The target is a pyridoxamine 5'-phosphate oxidase family protein from Thermoleophilia.

Target sequence: MSEEPKLPWEHVERRLRNSRSYWISTTRADGRPHAMPVWGVWRDGSLWFGTGQTSQKGRNLAAQPYVVAHLESADDVTILEGEVEIVRDPAVADPVLAAYAEKFSMDAREAGFDLASETGGALYRLTPMIVHAWLEGAFEQTQSRWEPPPR

Starting binder sequence: SNMTTREQVRAILARLVAELSALPGDEPGDREKLRLIREAARQIEEMLAAATDPADRAAAEGGLQTLDHMQTMFVQ

A model of the two together, with the target as the first chain:
């Protein structure tokens, strides 16, 4: 029987909400890893971020959508494993872009989003399928894994 | 008569967005996008260096953060 996660899920969600940048690891066509920070927002159980579709990470995501994302800290660790999709439907995207604009104090056009473009800045949604978290100084007392994470 | 720092930053960003949208979505186009973003950043850096009013400094710093974000969208 798997154990309950030792950290509260709210701890993880607070860390995700309060971070401005997220590390995204993607897979190149030849299998080599690529890592790059992105700005994003955590909402609706997903990490939403923007990047150009023709950037290395954009090309990687088009070919293979499964990624790892994680926060900066190795002391208060949050790691997301999941799939990424581009979201172009304004009914879904517009509220997210509004949250993004509020978080970063810029509108979507200034942030580089162009939802109609197949080559420009796109809005991506990472839906986590596995989440890991722990506190380095208290690993055994805090090690946690969710599959799937709570809603 | 003259625009505020905030208005100048907004004008730079608006023009940049238009220029980026006109460029092709390929590696040479992305390199040109990065060049344009850096040039806009130099303009705003000059405004920041000249600013004495905290509101003007904050507006310039906000513009630089926006440009930092834009760069991440096209980095190879």
């Amino acid at each position: 029987m798997s154990e309950e996660p030792k950290l509260p899920w709210e701890h993880v969600e607070r860390r995700l909400r309060n971070s401005r940048s997220y590390w995204i690891s993607t897979t190149r066509a030849d299998g080599r890893p690529h890592a790059m920070p992105v700005w994003g927002v955590w909402r609706d159980g997903s990490l939403w971020f923007g990047t150009g579709q023709t950037s290395q990470k954009g090309r990687n995501l088009a070919a293979q959508p499964y990624v790892v994302a994680h926060l900066e800290s190795a002391d208060d660790v949050t790691i997301l494993e999941g799939e990424v999709e581009i979201v172009r439907d304004p009914a879904v995207a517009d509220p997210v872009l509004a949250a993004y604009a509020e978080k970063f104090s810029m509108d979507a056009r200034e942030a580089g989003f162009d939802l109609a473009s197949e080559t420009g800045g796109a809005l991506y949604r990472l839906t986590p399928m596995i989440v890991h978290a722990w506190l380095e100084g208290a690993f055994e007392q805090t090690q946690s894994r969710w599959e799937p994470p709570p809603r | 008569s003259n625009m505020t720092t905030r208005e100048q930053v907004r004008a730079i960003l608006a023009r940049l967005v238009a220029e980026l949208s006109a460029l092709p979505g390929d590696e040479p186009g992305d390199r040109e996008k990065l060049r344009l973003i850096r040039e806009a950043a130099r303009q705003i850096e000059e405004m920041l260096a000249a600013a004495t009013d905290p509101a003007d400094r904050a507006a310039a710093e906000g513009g630089l953060q926006t440009l930092d974000h834009m760069q991440t969208m096209f980095v190879q």

All structures and changes in binding described here are computed by a model, and none is measured.

## Mutant 1: T66→I and M73→F

Both replacements lie in the binder's third helix. The model cannot place the starting design reliably, so T66 and M73 have no known partners. The mutant is a better predicted binder and becomes the best design so far.

I66 rests on target M106 and E110. F73 lies against target G50, T51, A111, G112, F113 and G121, and its backbone hydrogen-bonds to that of G52. Glycine-rich surfaces let a flat ring come close, which may help anchor the helix, although either replacement could supply the gain.

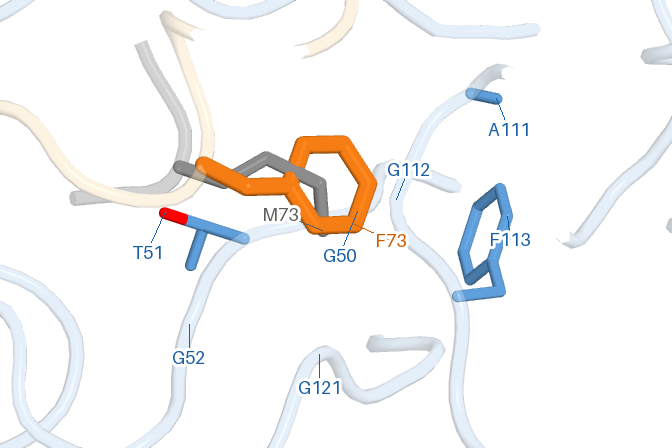
M73→F beside target G50, T51, G112 and F113, with the old side chain gray, the new one orange and target residues blue. Dashes in these pictures mark polar contacts in a single prediction; a bond that most other predictions lack is treated as absent in the text.

## Mutant 2: D26→R, H69→F and Q76→P

Binder D26, in a loop, grazes target T54. H69, in the third helix, contacts target W39, Y100, F104, M106 and A111 and hydrogen-bonds to Y100. The terminal Q76 rests on target M36 and forms backbone hydrogen bonds with Q56 and K57.

Predicted affinity decreases sharply, and the mutant has no dependable docked position. Proline lacks a backbone NH and may disrupt the terminal bonds, but the other replacements could also contribute.

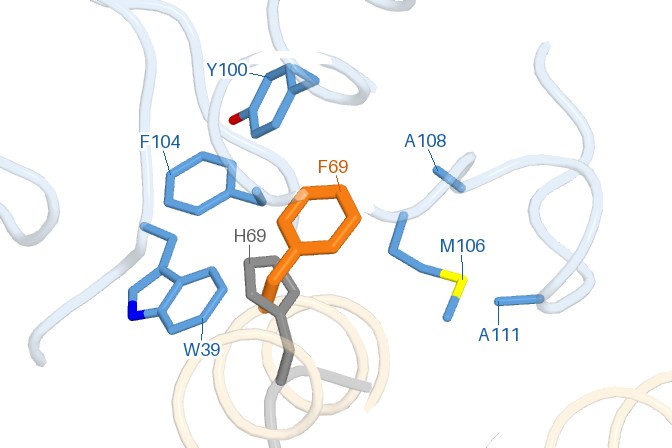
H69→F near target W39, Y100, F104 and M106.

## Mutant 3: G25→E, D30→G and Q76→E

The binder's loop residue G25 brushes target T54 and T119, D30 in the second helix hydrogen-bonds to T54, and Q76 holds the terminus against M36, Q56 and K57.

This mutant is predicted to bind much worse, and its placement is uncertain. Possible costs include the lost D30 hydrogen bond, a helix loosened by glycine and the added charges at 25 and 76.

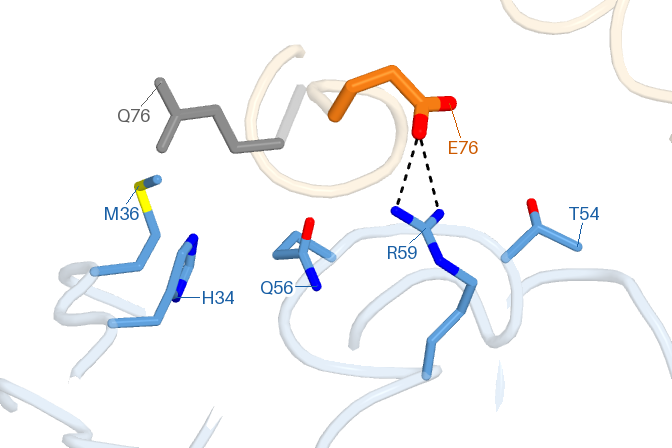
Q76→E near target M36, Q56 and R59.

## Mutant 4: H69→F

Here the only replacement is at binder H69, which sits among the target's aromatic and nonpolar residues and hydrogen-bonds to Y100. The change is computed to be unfavorable.

No reliable complex emerges. Phenylalanine cannot keep the hydrogen bond, which this binding arrangement may depend on.

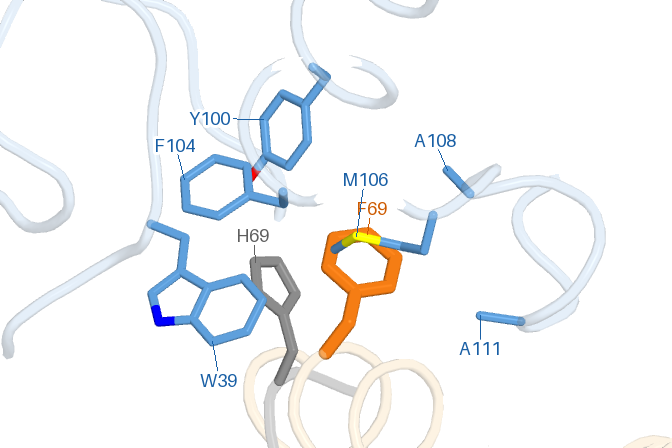
H69→F with target W39, Y100, M106 and A111.

## Mutant 5: D30→E, H69→F and Q76→H

Binder D30 and H69 hydrogen-bond to target T54 and Y100, respectively, while Q76 lies on M36. Predicted affinity increases greatly, making this the best design so far.

The binder shifts on the target. F69 nestles against target W39, Y100, M106 and A111, E30 only skims T54, and H76 keeps the terminal contacts while adding a backbone-mediated hydrogen bond to H34. Binder S21 and L23 gain hydrogen bonds to target T119 and T54, and V17 moves from target R109 to G112.

Since H69→F alone is unfavorable in the model, its effect seems to depend on its companions. The shifted arrangement may suit a nonpolar ring that the earlier one did not.

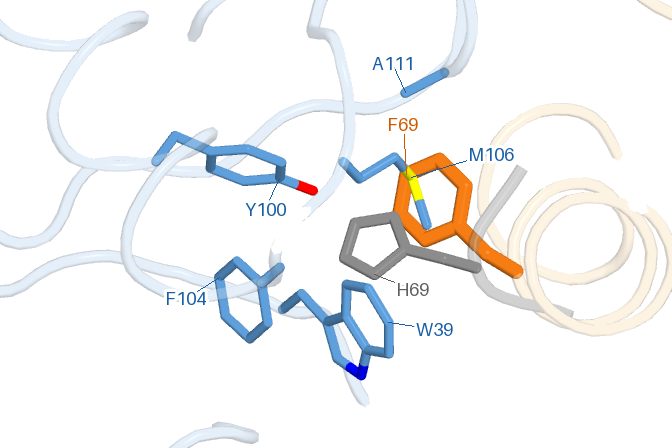
H69→F among target W39, Y100, M106 and A111.

## Mutant 6: I66→Q and F73→R

Binder I66 leans on target M106, and F73 covers the glycine-rich patch around G50, G112 and G121. The mutant is far less likely to bind, by the model.

It has no well-defined position on the target. Both nonpolar contacts give way to polar side chains, and arginine would probably be costly to bury where the ring sat.

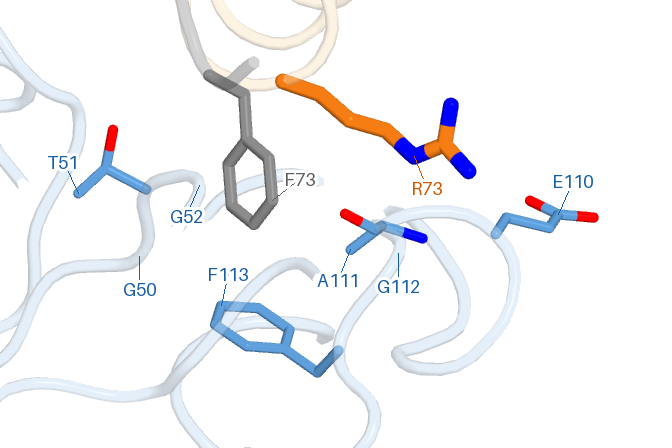
F73→R near target G50, T51, G112 and F113.

## Mutant 7: S21→T and H76→P

Binder S21, in the first helix, makes a backbone-mediated hydrogen bond with target T119. H76 contacts target H34, M36, Q56 and K57. The result is a much poorer predicted binder.

As with the earlier proline at 76, the model finds no trustworthy placement. The terminal backbone bonds are again a plausible casualty, though threonine's branched side chain may also fit the helix poorly.

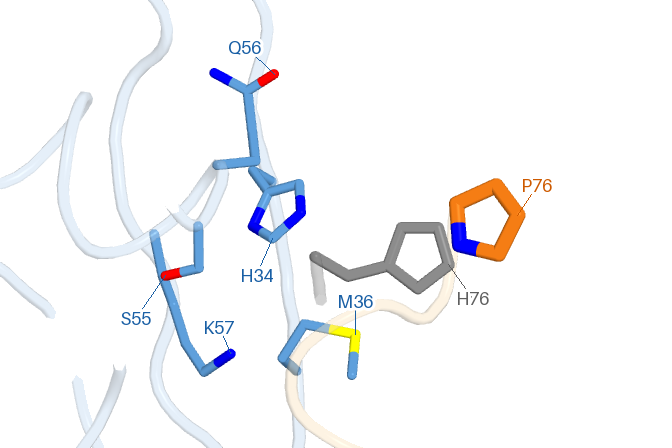
H76→P laid onto the earlier design's pose, near target M36, Q56 and K57.

## Mutant 8: R10→P, I66→M and F74→L

In the binder's first helix, R10 forms a salt bridge with target E110. In the third, I66 touches target M106 and F74 touches G112. Together the replacements are computed to be strongly unfavorable.

M66 still reaches M106, but P10 has no lasting partner and L74 only brushes target G52, S55 and G121. Binder F69 also loses target M106. A proline within a helix, a missing salt bridge and a lost ring are all credible causes.

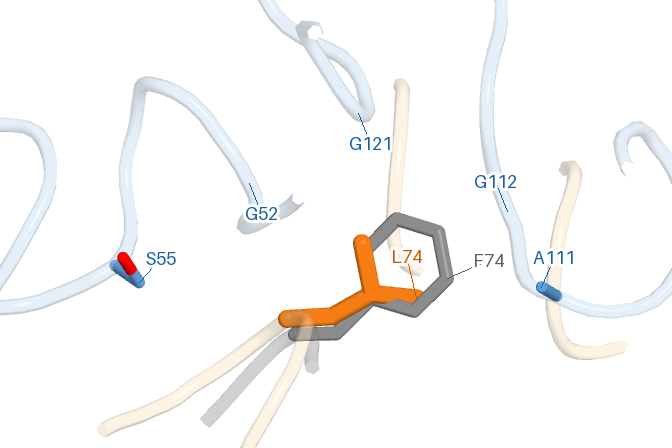
F74→L near target G52, S55, G112 and G121.

## Mutant 9: V17→Q and K33→L

Binder V17, in the first helix, lies against target G112, and K33, in the second, hydrogen-bonds to T54. Predicted affinity falls steeply.

Q17 keeps the G112 contact and adds a hydrogen bond to its backbone, whereas L33 has no stable contact. Binder S21, T72 and H76 lose interactions with target T119, M36 and H34. The new bond apparently cannot offset these losses.

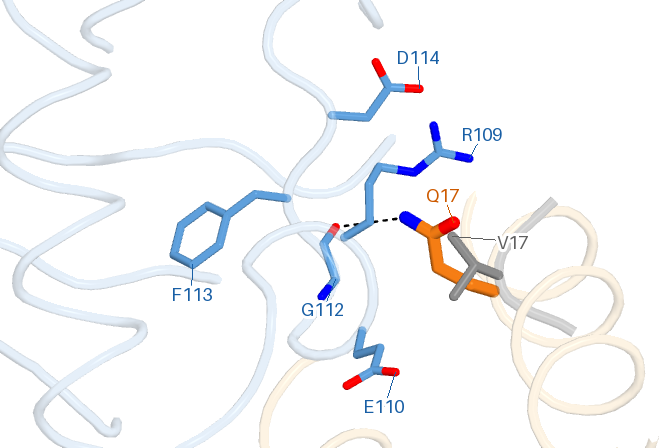
V17→Q near target E110, G112 and F113.

## Mutant 10: K33→Y and M70→K

Binder K33 bonds to target T54, while M70, in the third helix, only grazes E110 and A111. The mutant is predicted to bind far worse.

Although K70 might be expected to pair with target E110, no convincing complex forms. Losing the lysine at 33 is one possible explanation, but the two effects cannot be separated.

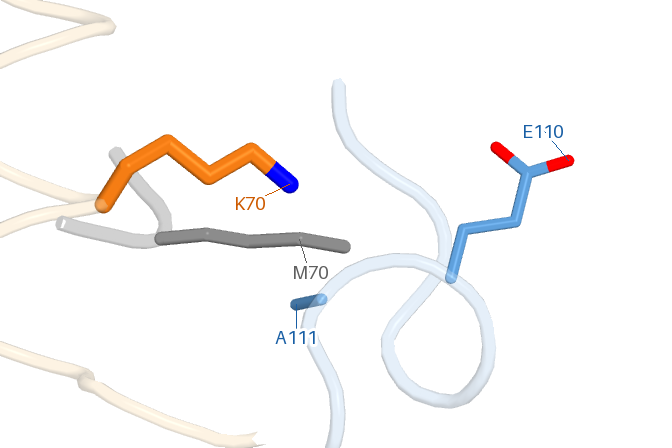
M70→K beside target E110 and A111.

## Mutant 11: L16→A

Binder L16 lies in the first helix and has no persistent contact with the target. The mutant is more likely to bind, by the model, and is kept as the best design so far.

A16 makes no steady contact either. Binder S21 gains a backbone hydrogen bond with target G120, and K33 moves near the similarly charged target R59. Binder V17 and H76 lose contacts with target G112 and Q56. These mixed changes do not clearly explain the gain, though the smaller side chain may let the helices settle differently.

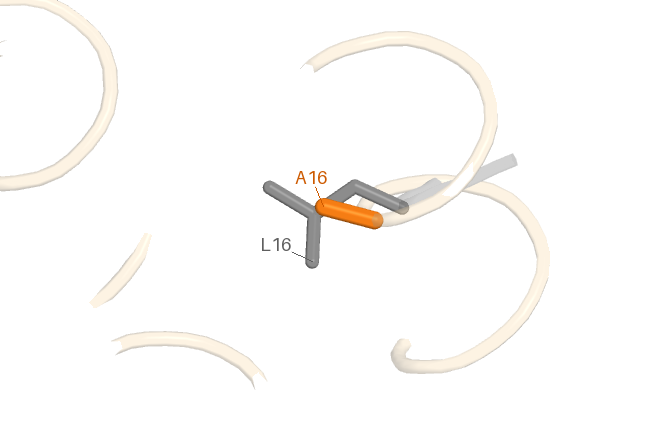
L16→A, with no target residue close enough to be drawn.

## Mutant 12: K33→S, F74→N and H76→Y

Binder K33 hydrogen-bonds to target T54, including its backbone. F74 lies on target G112, and H76 contacts H34, M36 and K57. Predicted affinity decreases markedly.

Y76 preserves the terminal contacts, but S33 loses T54 and N74 merely skims target S55. Binder S21 and L23 lose bonds to target G120 and T54. Serine is probably too short to stand in for lysine, and asparagine lacks the ring's broad nonpolar face.

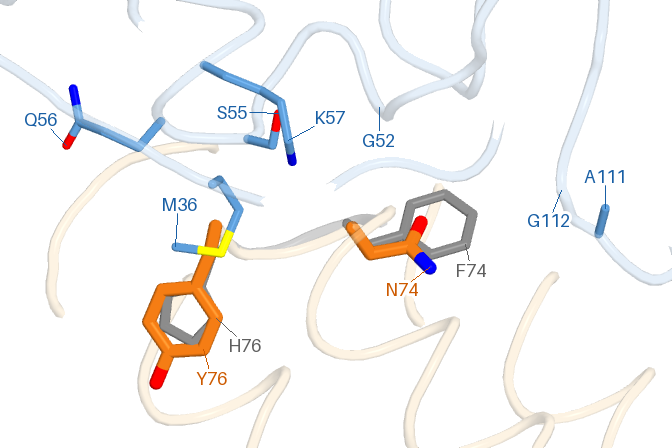
H76→Y and F74→N near target M36, S55, K57 and G112.

## Mutant 13: K33→R and H76→Q

Binder K33 bonds to target T54 close to R59, and H76 sits against H34, M36 and K57. This is a far poorer predicted binder.

R33 and Q76 retain the same interactions, so the contacts do not explain the drop. Even a replacement that conserves charge or hydrogen bonding cannot be assumed neutral.

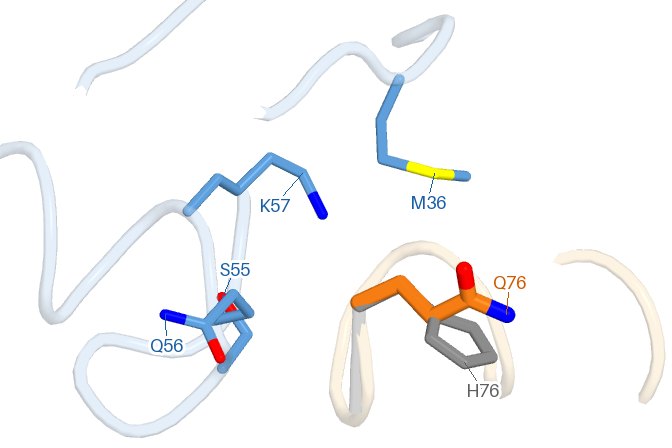
H76→Q near target M36, Q56 and K57.

## Mutant 14: S21→D and F73→Y

Binder S21 hydrogen-bonds to target T119 and G120, and F73 fills the glycine-rich patch. The pair of replacements is computed to be highly unfavorable.

D21 hydrogen-bonds to target T119 and G121 but brings its negative charge near target D114. Y73 keeps most of the ring's contacts but loses target F113, while binder F69 and F74 lose target A111 and G112. Charge repulsion, a poorly accommodated hydroxyl or both may be responsible.

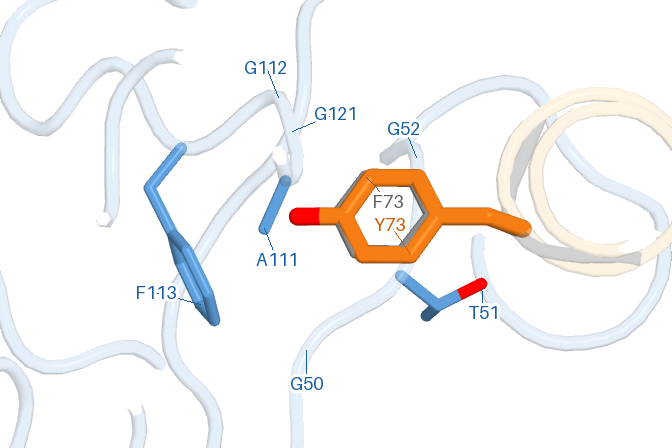
F73→Y among target G50, T51, G112 and F113.

## Mutant 15: P24→Q and M70→H

The binder's loop residue P24 lightly touches target T54, and M70 lightly touches E110. The mutant is predicted to bind better and becomes the best design so far.

Q24 only brushes target T54 and T119, but H70 hydrogen-bonds to the backbone of E110, and binder F73 gains target A111. Binder G25 and H76 each lose a hydrogen bond, to target R59 and K57 respectively. The H70 bond is a plausible source of the gain, although removing proline may also relax the loop.

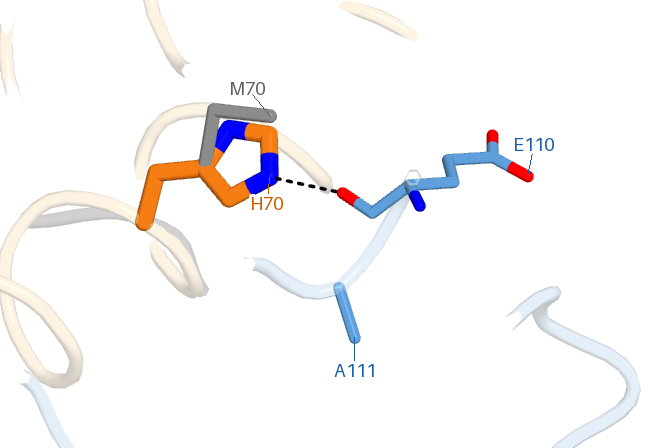
M70→H beside target E110 and A111.

## Mutant 16: G25→Y and H76→F

Binder G25 makes glancing contact with target T54 and R59, while H76 interacts with H34, M36 and K57. By the model, this mutant is much less likely to bind.

Y25 lies against target T54 and R59, and binder E30 loses its salt bridge with R59. F76 keeps M36 and bonds to Q56 and K57 but loses H34. The tyrosine may disturb the charge pair, costing more than its packing returns.

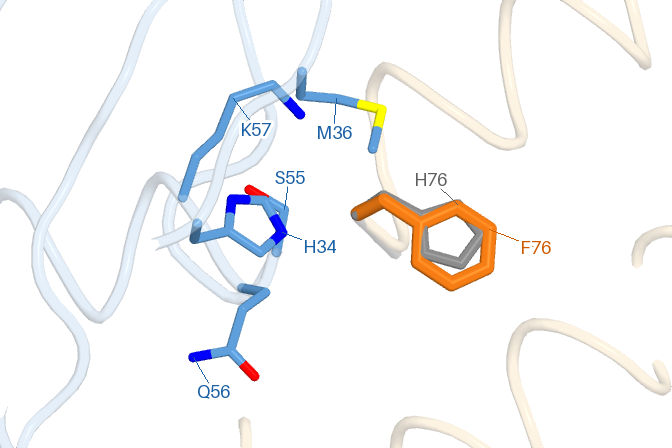
H76→F near target H34, M36, Q56 and K57.

## What the target wants

Mutant 15 is the best design overall, with a confidently modelled interface and far higher predicted affinity than the start. It carries L16→A, P24→Q, D30→E, T66→I, H69→F, M70→H, M73→F and Q76→H.

Final binder sequence: SNMTTREQVRAILARAVAELSALQGDEPGEREKLRLIREAARQIEEMLAAATDPADRAAAEGGLQILDFHQTFFVH

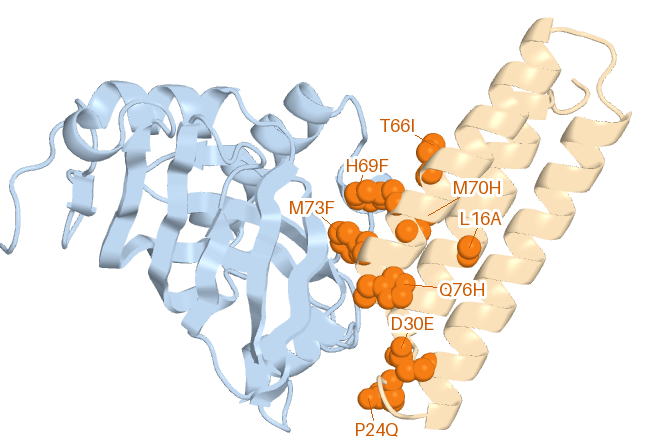
The final complex, with the target pale blue, the binder pale orange and side chains that differ from the start as orange spheres.

The predictions favor a largely nonpolar face on the binder's third helix. F73 covers the target's glycine-rich patch, F74 lies on G112, I66 meets M106, and F69 contacts W39, M106 and A111, although F69 is favored only alongside other replacements. Beside this face, binder H70 offers a hydrogen bond to the backbone of target E110.

Polar contacts hold the edges. Binder T72, V75 and H76 engage target M36, Q56 and K57, with histidine the preferred residue at 76 among the combinations tried. The model also favors a small, uncharged S21 by target T119 and G120, a lysine at 33 reaching T54, and an acidic E30 paired with R59. Away from the interface, it prefers alanine to leucine at 16.

The predictions discourage proline at binder positions 10 and 76, polar or smaller substitutes for F73 and F74, an acid at 21 near target D114, bulk at 25 and replacement of K33. Each warning comes from mutants with several replacements, so none is established on its own.